Side-Chain Changes in a Minibinder for an Iron-Dependent Repressor Domain

The target is an iron dependent repressor metal binding and dimerisation domain-containing protein from an Acidobacteriota bacterium.

Target sequence: MSDLRLVQIQNGEVQLTPMGSQRARDVVRRHRLAERLFKDTFSIDDSEAHTQACKFEHIISPELDQRICTFLGHPKTCPHGNPIPPGECCDGKPKG

Starting binder: SLEEYKKMKKVLRVVIKVVEGDMTDKEILKEVKKEMPGDSEEEIKAVYKIAKKLKIFAKLSPKKKEELLEILKLMLKQVEEAEKQQ

All structures and binding outcomes here are computational estimates, and none has been measured.

Problem. Binder Lys49, in helix 3, has no lasting target contact, while Glu67, in helix 4, rests against the target's Phe71. What follows from changing lysine 49 to asparagine and glutamate 67 to proline?

Solution. The predicted effect is positive. Asn49 stays clear of the target and Pro67 keeps the Phe71 contact. A nonpolar ring may suit that aromatic neighbour, though either change could be responsible. This mutant becomes the current lead, which later mutants build on and replace only by ranking better.

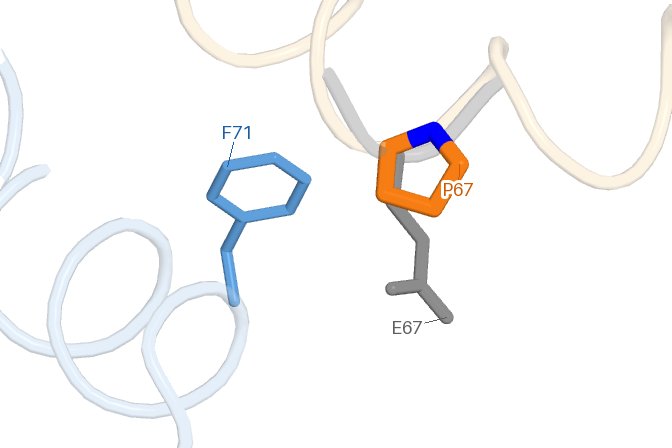
Glutamate 67 to proline beside target Phe71, with the old side chain gray, the new one orange and target residues blue. These views use one predicted model apiece and draw its polar contacts as dashes; the text counts only contacts that most of the models share.

Problem. Binder Lys53 meets the target's loop residue Ser43, and Ile71 nestles among target Arg67, Ile68 and Phe71. How do lysine 53 to leucine and isoleucine 71 to phenylalanine fare?

Solution. The mutant ranks far worse, with no reliable placement on the target. A phenyl ring may overcrowd the space isoleucine fills, though Leu53 could also contribute.

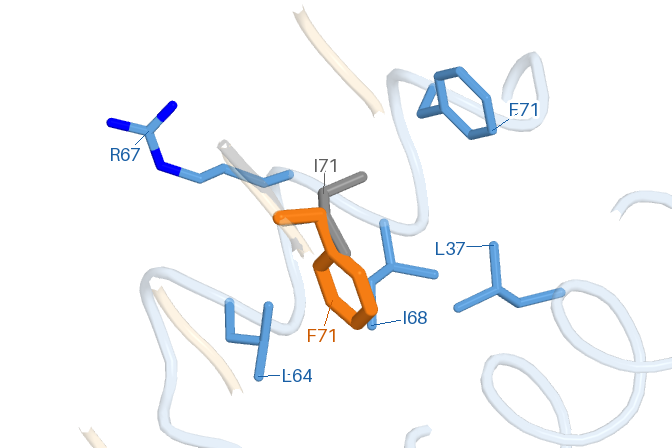
Isoleucine 71 to phenylalanine, overlaid on the earlier pose, with target Leu37, Leu64, Arg67, Ile68 and Phe71.

Problem. Binder Lys53 touches target Ser43, and Leu74, in helix 4, lies against target Glu63 and Leu64. What about lysine 53 to arginine with leucine 74 to glutamine?

Solution. Predicted binding is about unchanged. Arg53 hydrogen-bonds to the Ser43 backbone, but Gln74 keeps only Leu64, and binder Met75 loses its contact with that residue. Gain and loss may cancel.

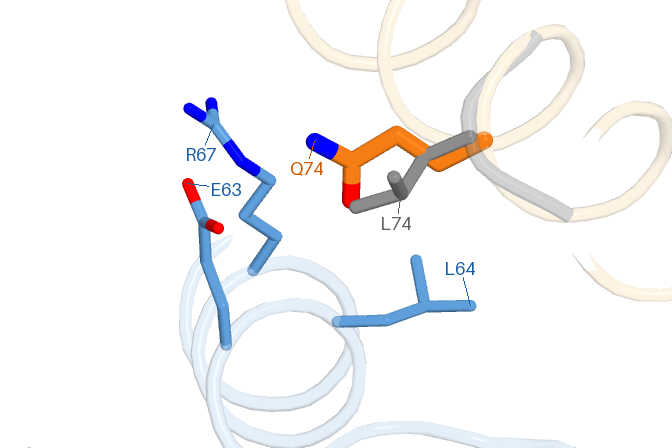
Leucine 74 to glutamine near target Glu63, Leu64 and Arg67.

Problem. Binder Glu4, in helix 1, grazes target Lys55, and Glu70 forms a salt bridge with target Arg67. What happens with glutamate 4 to leucine and glutamate 70 to leucine?

Solution. The pair is predicted to diminish binding. Leu4 settles against Lys55, but Leu70 only brushes Arg67. The lost charge pairing probably outweighs the added packing.

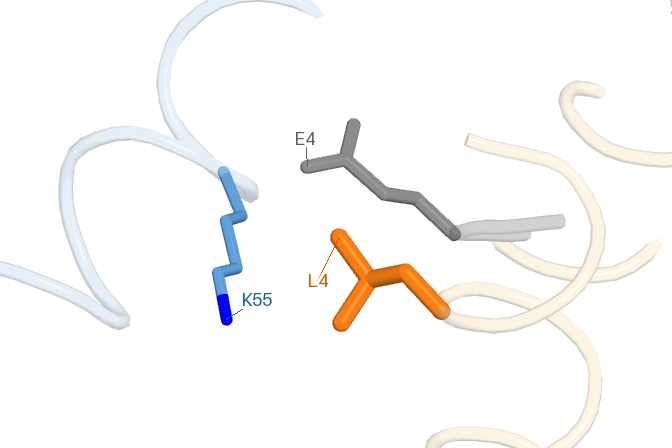
Glutamate 4 to leucine beside target Lys55.

Problem. Binder Glu70 pairs with target Arg67, while Ile71 contacts that arginine and target Ile68 and Phe71. What do glutamate 70 to aspartate and isoleucine 71 to glutamate do?

Solution. The mutant is far less likely to bind, by the model, and its position is uncertain. Glu71 would put a charge among nonpolar groups, and the shorter aspartate may struggle to reach Arg67.

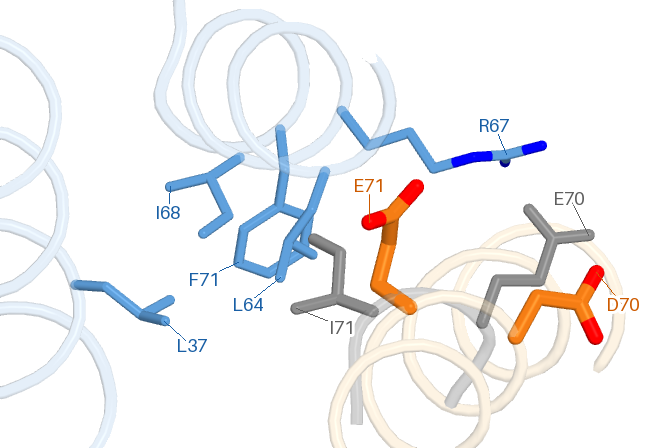
Isoleucine 71 to glutamate and glutamate 70 to aspartate, overlaid on the earlier pose, with target Leu64, Arg67, Ile68 and Phe71.

Problem. Binder Ile50, in helix 3, skims target Ile44 and Glu48. Binder Gln78 hydrogen-bonds to target Ser61, including its backbone, and leans on target Leu64. How do isoleucine 50 to asparagine and glutamine 78 to histidine rank?

Solution. They rank far worse. Asn50 loses touch with the target. His78 contacts target Ile60, Ser61 and Leu64 and still hydrogen-bonds to Ser61, but no longer to its backbone. Either loss could matter.

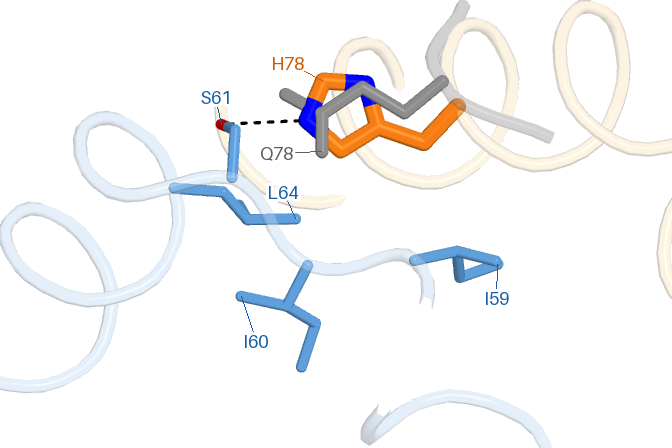
Glutamine 78 to histidine among target Ile59, Ile60, Ser61 and Leu64.

Problem. Binder Lys53 adjoins target Ser43, and Leu74 adjoins target Glu63 and Leu64. What comes of lysine 53 to methionine and leucine 74 to histidine?

Solution. The predicted effect is strongly negative, and no dependable complex emerges. A rigid, polar ring may fit poorly against Leu64, but Met53 may share the blame.

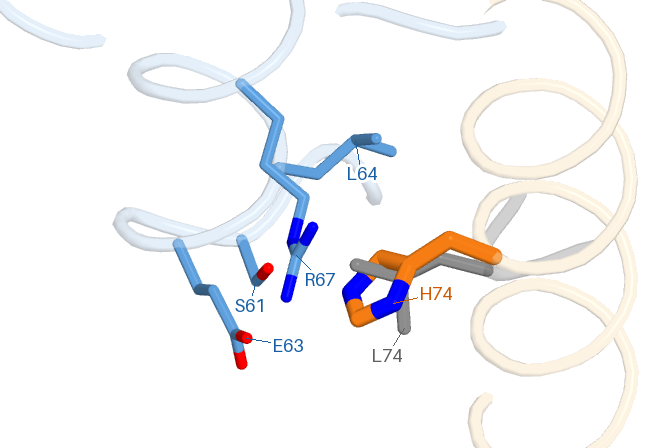
Leucine 74 to histidine near target Ser61, Glu63, Leu64 and Arg67.

Problem. Binder Phe57, in helix 3, covers target Thr41, and Pro67 meets target Phe71. What is the effect of phenylalanine 57 to tyrosine and proline 67 to arginine?

Solution. The mutant ranks about level with the current lead. Both contacts survive, and Tyr57 adds hydrogen bonds to the backbone of target Asp40 and Thr41. These may merely replace bonds to water, and proline appears dispensable.

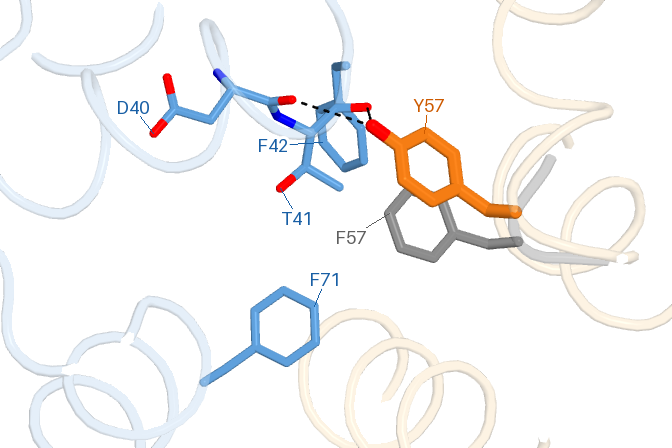
Phenylalanine 57 to tyrosine with target Asp40, Thr41, Phe42 and Phe71.

Problem. Binder Glu4 lightly touches target Lys55, as Ile50 does target Ile44 and Glu48. Where do glutamate 4 to serine and isoleucine 50 to leucine leave the design?

Solution. The predicted effect is neutral. Ser4 still grazes Lys55, and Leu50 brushes target Phe42 and Ile44. Position 4 seems undemanding, and leucine preserves the nonpolar character of position 50.

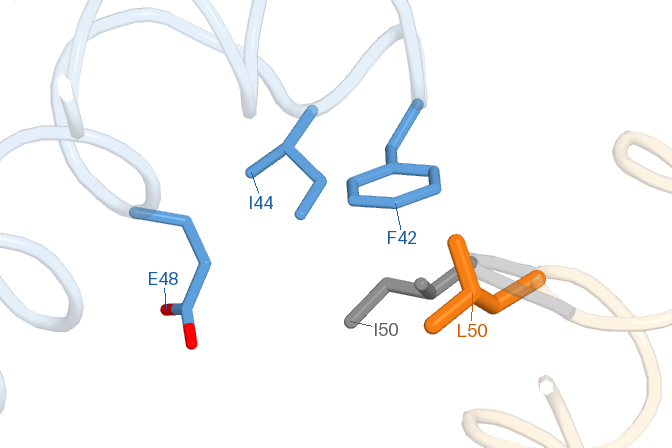
Isoleucine 50 to leucine near target Phe42, Ile44 and Glu48.

Problem. In helix 4, binder Leu68 contacts target Thr41 and Phe71, and Met75 reaches target Phe38, Phe56 and Leu64. What follows from leucine 68 to phenylalanine and methionine 75 to glutamine?

Solution. They are predicted to diminish binding sharply, leaving the binder without a convincing placement. An amide probably suits methionine's oily pocket badly, and Phe68 may be too bulky.

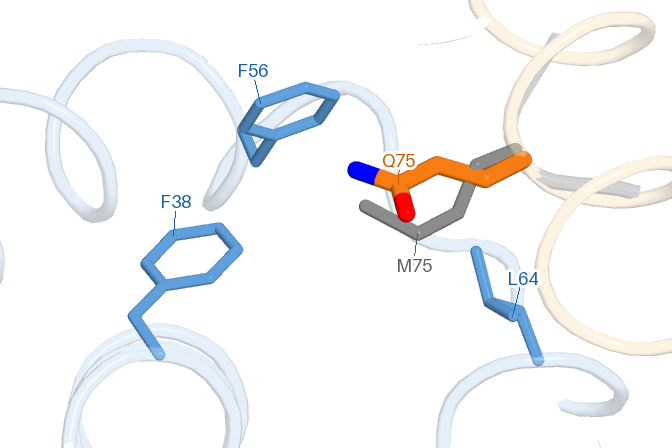
Methionine 75 to glutamine, overlaid on the earlier pose, with target Phe38, Phe56 and Leu64.

Problem. Binder Pro67 touches target Phe71, and Gln78 hydrogen-bonds to target Ser61. How do proline 67 to phenylalanine and glutamine 78 to tryptophan fare?

Solution. By the model, this mutant is much less likely to bind, and its pose cannot be trusted. Position 67 has already accepted a large residue, so suspicion falls more on tryptophan, which is unlikely to reproduce glutamine's hydrogen bonds.

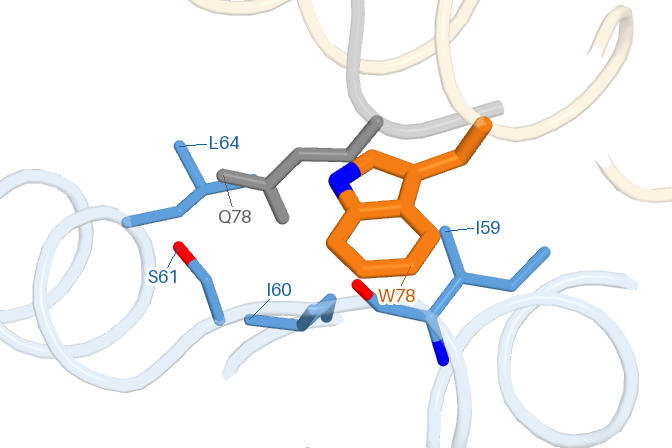
Glutamine 78 to tryptophan among target Ile59, Ile60, Ser61 and Leu64.

Problem. Binder Leu74 lies against target Glu63 and Leu64, and Val79 against target Ile59. What about leucine 74 to tryptophan with valine 79 to aspartate?

Solution. The mutant ranks far worse, and its docking is unresolved. Tryptophan may crowd the target, while aspartate would bring a charge to a hydrophobic patch.

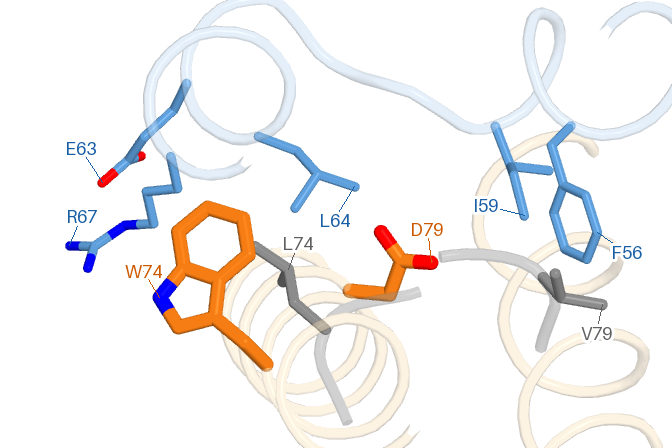
Leucine 74 to tryptophan and valine 79 to aspartate with target Phe56, Ile59, Glu63, Leu64 and Arg67.

Problem. In helix 3, binder Ala46 has no regular target partner, and Lys53 meets target Ser43. What do alanine 46 to valine and lysine 53 to methionine do?

Solution. Their predicted effect is negative. Val46 remains off the interface and Met53 still meets Ser43, while binder Tyr5 loses target Ile59. The contacts offer no clear cause.

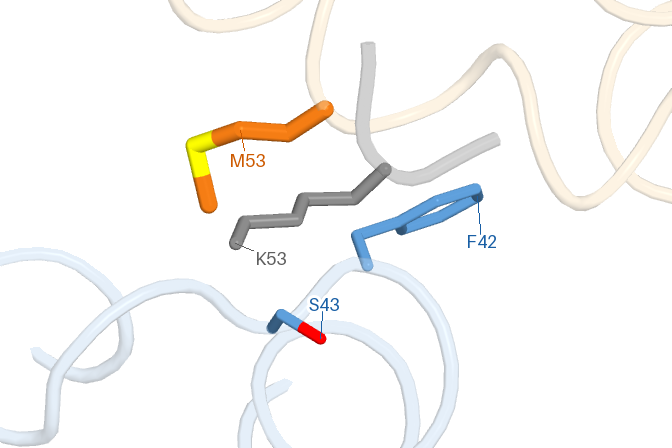
Lysine 53 to methionine beside target Phe42 and Ser43.

Problem. Binder Leu68 spans target Thr41 and Phe71, and Gln78 engages target Ser61 and Leu64. How do leucine 68 to isoleucine and glutamine 78 to lysine compare?

Solution. The mutant is less likely to bind, by the model. Ile68 keeps only Phe71, and Lys78 lies against target Ile59 with no bonds to Ser61. Binder Met75 gains target Leu37, apparently too little to compensate.

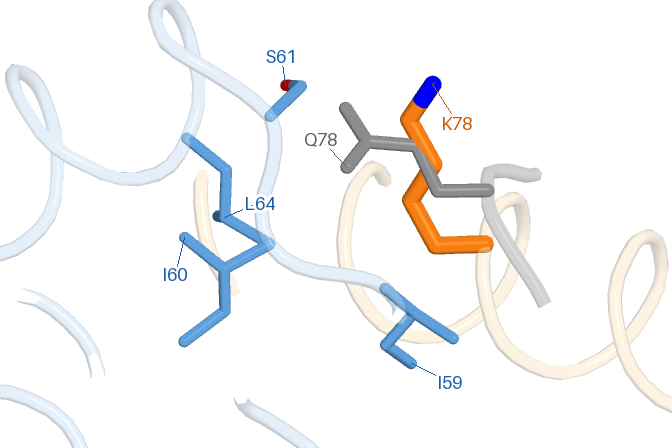
Glutamine 78 to lysine among target Ile59, Ile60, Ser61 and Leu64.

Problem. Binder Ile50 skims target Ile44 and Glu48, while Leu74 contacts target Glu63 and Leu64. What results from isoleucine 50 to glutamate and leucine 74 to isoleucine?

Solution. This pair ranks worse. Glu50 makes no lasting contact, perhaps repelled by Glu48. Ile74 trades Glu63 for target Arg67, and branching near the backbone may suit the helix less well.

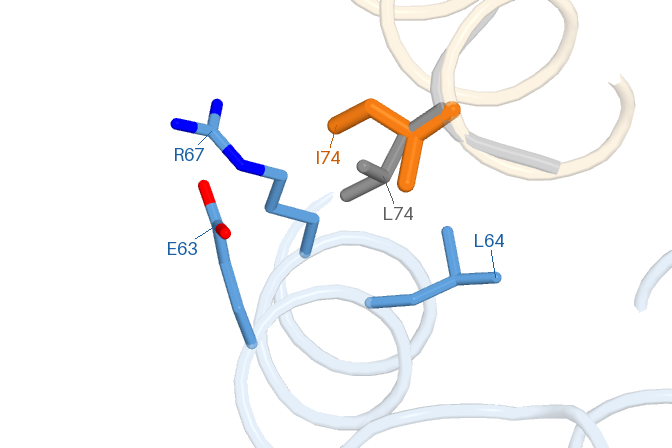
Leucine 74 to isoleucine near target Glu63, Leu64 and Arg67.

Problem. Binder Leu74 rests on target Glu63 and Leu64, and Val79 on target Ile59. What happens with leucine 74 to proline and valine 79 to isoleucine?

Solution. The changes are predicted to diminish binding. Pro74 only grazes target Leu64 and Arg67, Ile79 moves to target Phe56, and binder Glu70 loses its salt bridge. Helix 1 contacts shift too, suggesting that proline distorts helix 4 and alters how the binder sits.

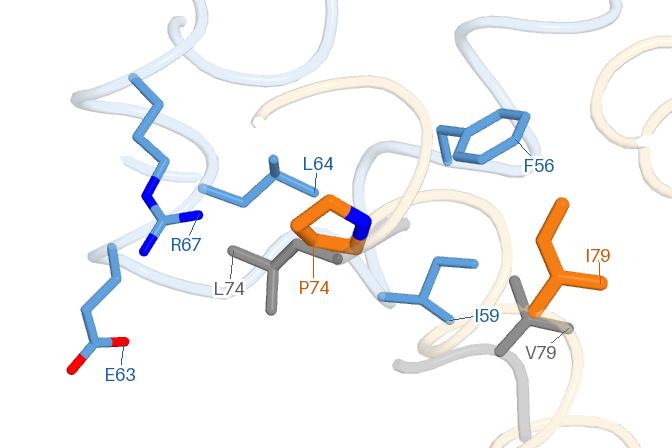
Leucine 74 to proline and valine 79 to isoleucine with target Phe56, Ile59, Glu63, Leu64 and Arg67.

Problem. Binder Lys53 touches target Ser43, and Leu74 touches target Glu63 and Leu64. What follows from lysine 53 to alanine and leucine 74 to methionine?

Solution. The mutant is predicted to boost binding and becomes the current lead. Ala53 lightly brushes target Thr41, Phe42 and Ser43, while Met74 keeps leucine's partners and adds target Arg67. Flexible methionine may follow this surface better, and alanine may let helix 3 settle closer, but their shares cannot be separated.

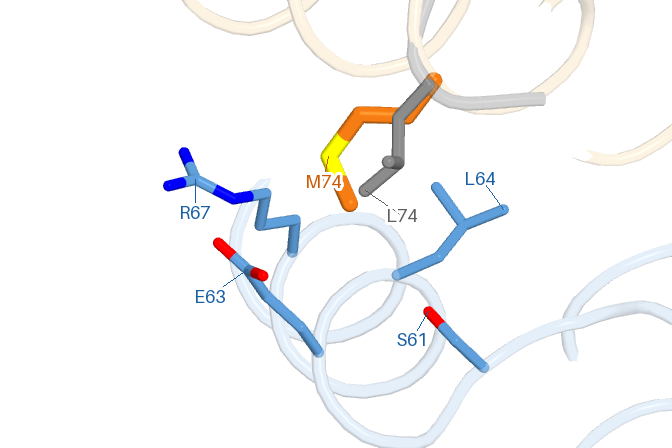
Leucine 74 to methionine near target Ser61, Glu63, Leu64 and Arg67.

Problem. Binder Tyr5, in helix 1, grazes target Ile59, and Ile50 now sits against target Phe42 and Ile44. How do tyrosine 5 to leucine and isoleucine 50 to proline fare?

Solution. The predicted effect is strongly negative. Leu5 still grazes Ile59, but Pro50 retains only a faint touch on Phe42. Proline probably sacrifices packing and disturbs helix 3.

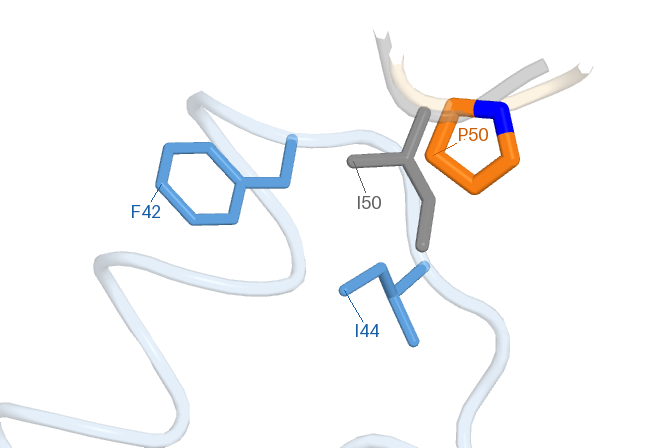
Isoleucine 50 to proline beside target Phe42 and Ile44.

Problem. Binder Tyr5 has that light contact with target Ile59, and Lys84, in helix 4, has no steady partner. What about tyrosine 5 to leucine with lysine 84 to alanine?

Solution. The ranking is about the same. Leu5 brushes Ile59, Ala84 stays clear, and binder Glu4 gains packing against target Lys55. Leu5 thus seems tolerated, which points to Pro50 as the previous mutant's problem.

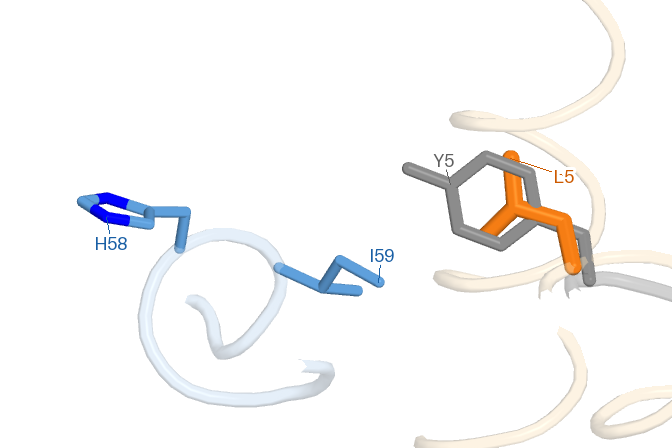
Tyrosine 5 to leucine near target His58 and Ile59.

The best design overall carries lysine 49 to asparagine, lysine 53 to alanine, glutamate 67 to proline and leucine 74 to methionine. It ranks far better than the start, with a confidently predicted interface.

Final binder: SLEEYKKMKKVLRVVIKVVEGDMTDKEILKEVKKEMPGDSEEEIKAVYNIAKALKIFAKLSPKKKEPLLEILKMMLKQVEEAEKQQ

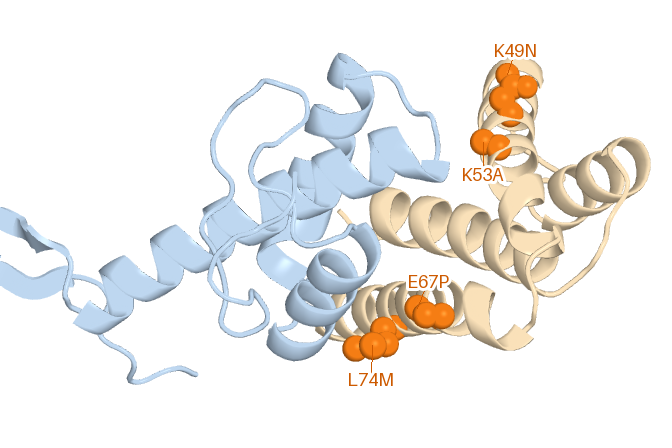
The final complex, with the target pale blue, the binder pale orange and side chains that differ from the start as orange spheres.

The predictions favor a largely hydrophobic face centred on helix 4. Binder Leu68, Ile71 and Met75 cover target Leu37, Phe38, Thr41, Phe56, Leu64, Ile68 and Phe71, with flexible Met74 alongside. Binder Ile50, Leu54, Phe57 and Leu72 cover the patch around target Thr41, Phe42 and Ile44, while Met8, Val79 and Ala82 meet target Phe56 and Ile59. Two polar pairings look worth keeping: binder Glu70 with target Arg67, and binder Gln78 with target Ser61. Alanine suffices at binder position 53, and positions 5 and 84 appear tolerant.

With changes made in pairs, individual blame remains an inference, but the predictions disfavor large rings at binder positions 68, 71, 74 and 78, polar or charged residues at 50, 71, 75 and 79, and proline at 50 or 74.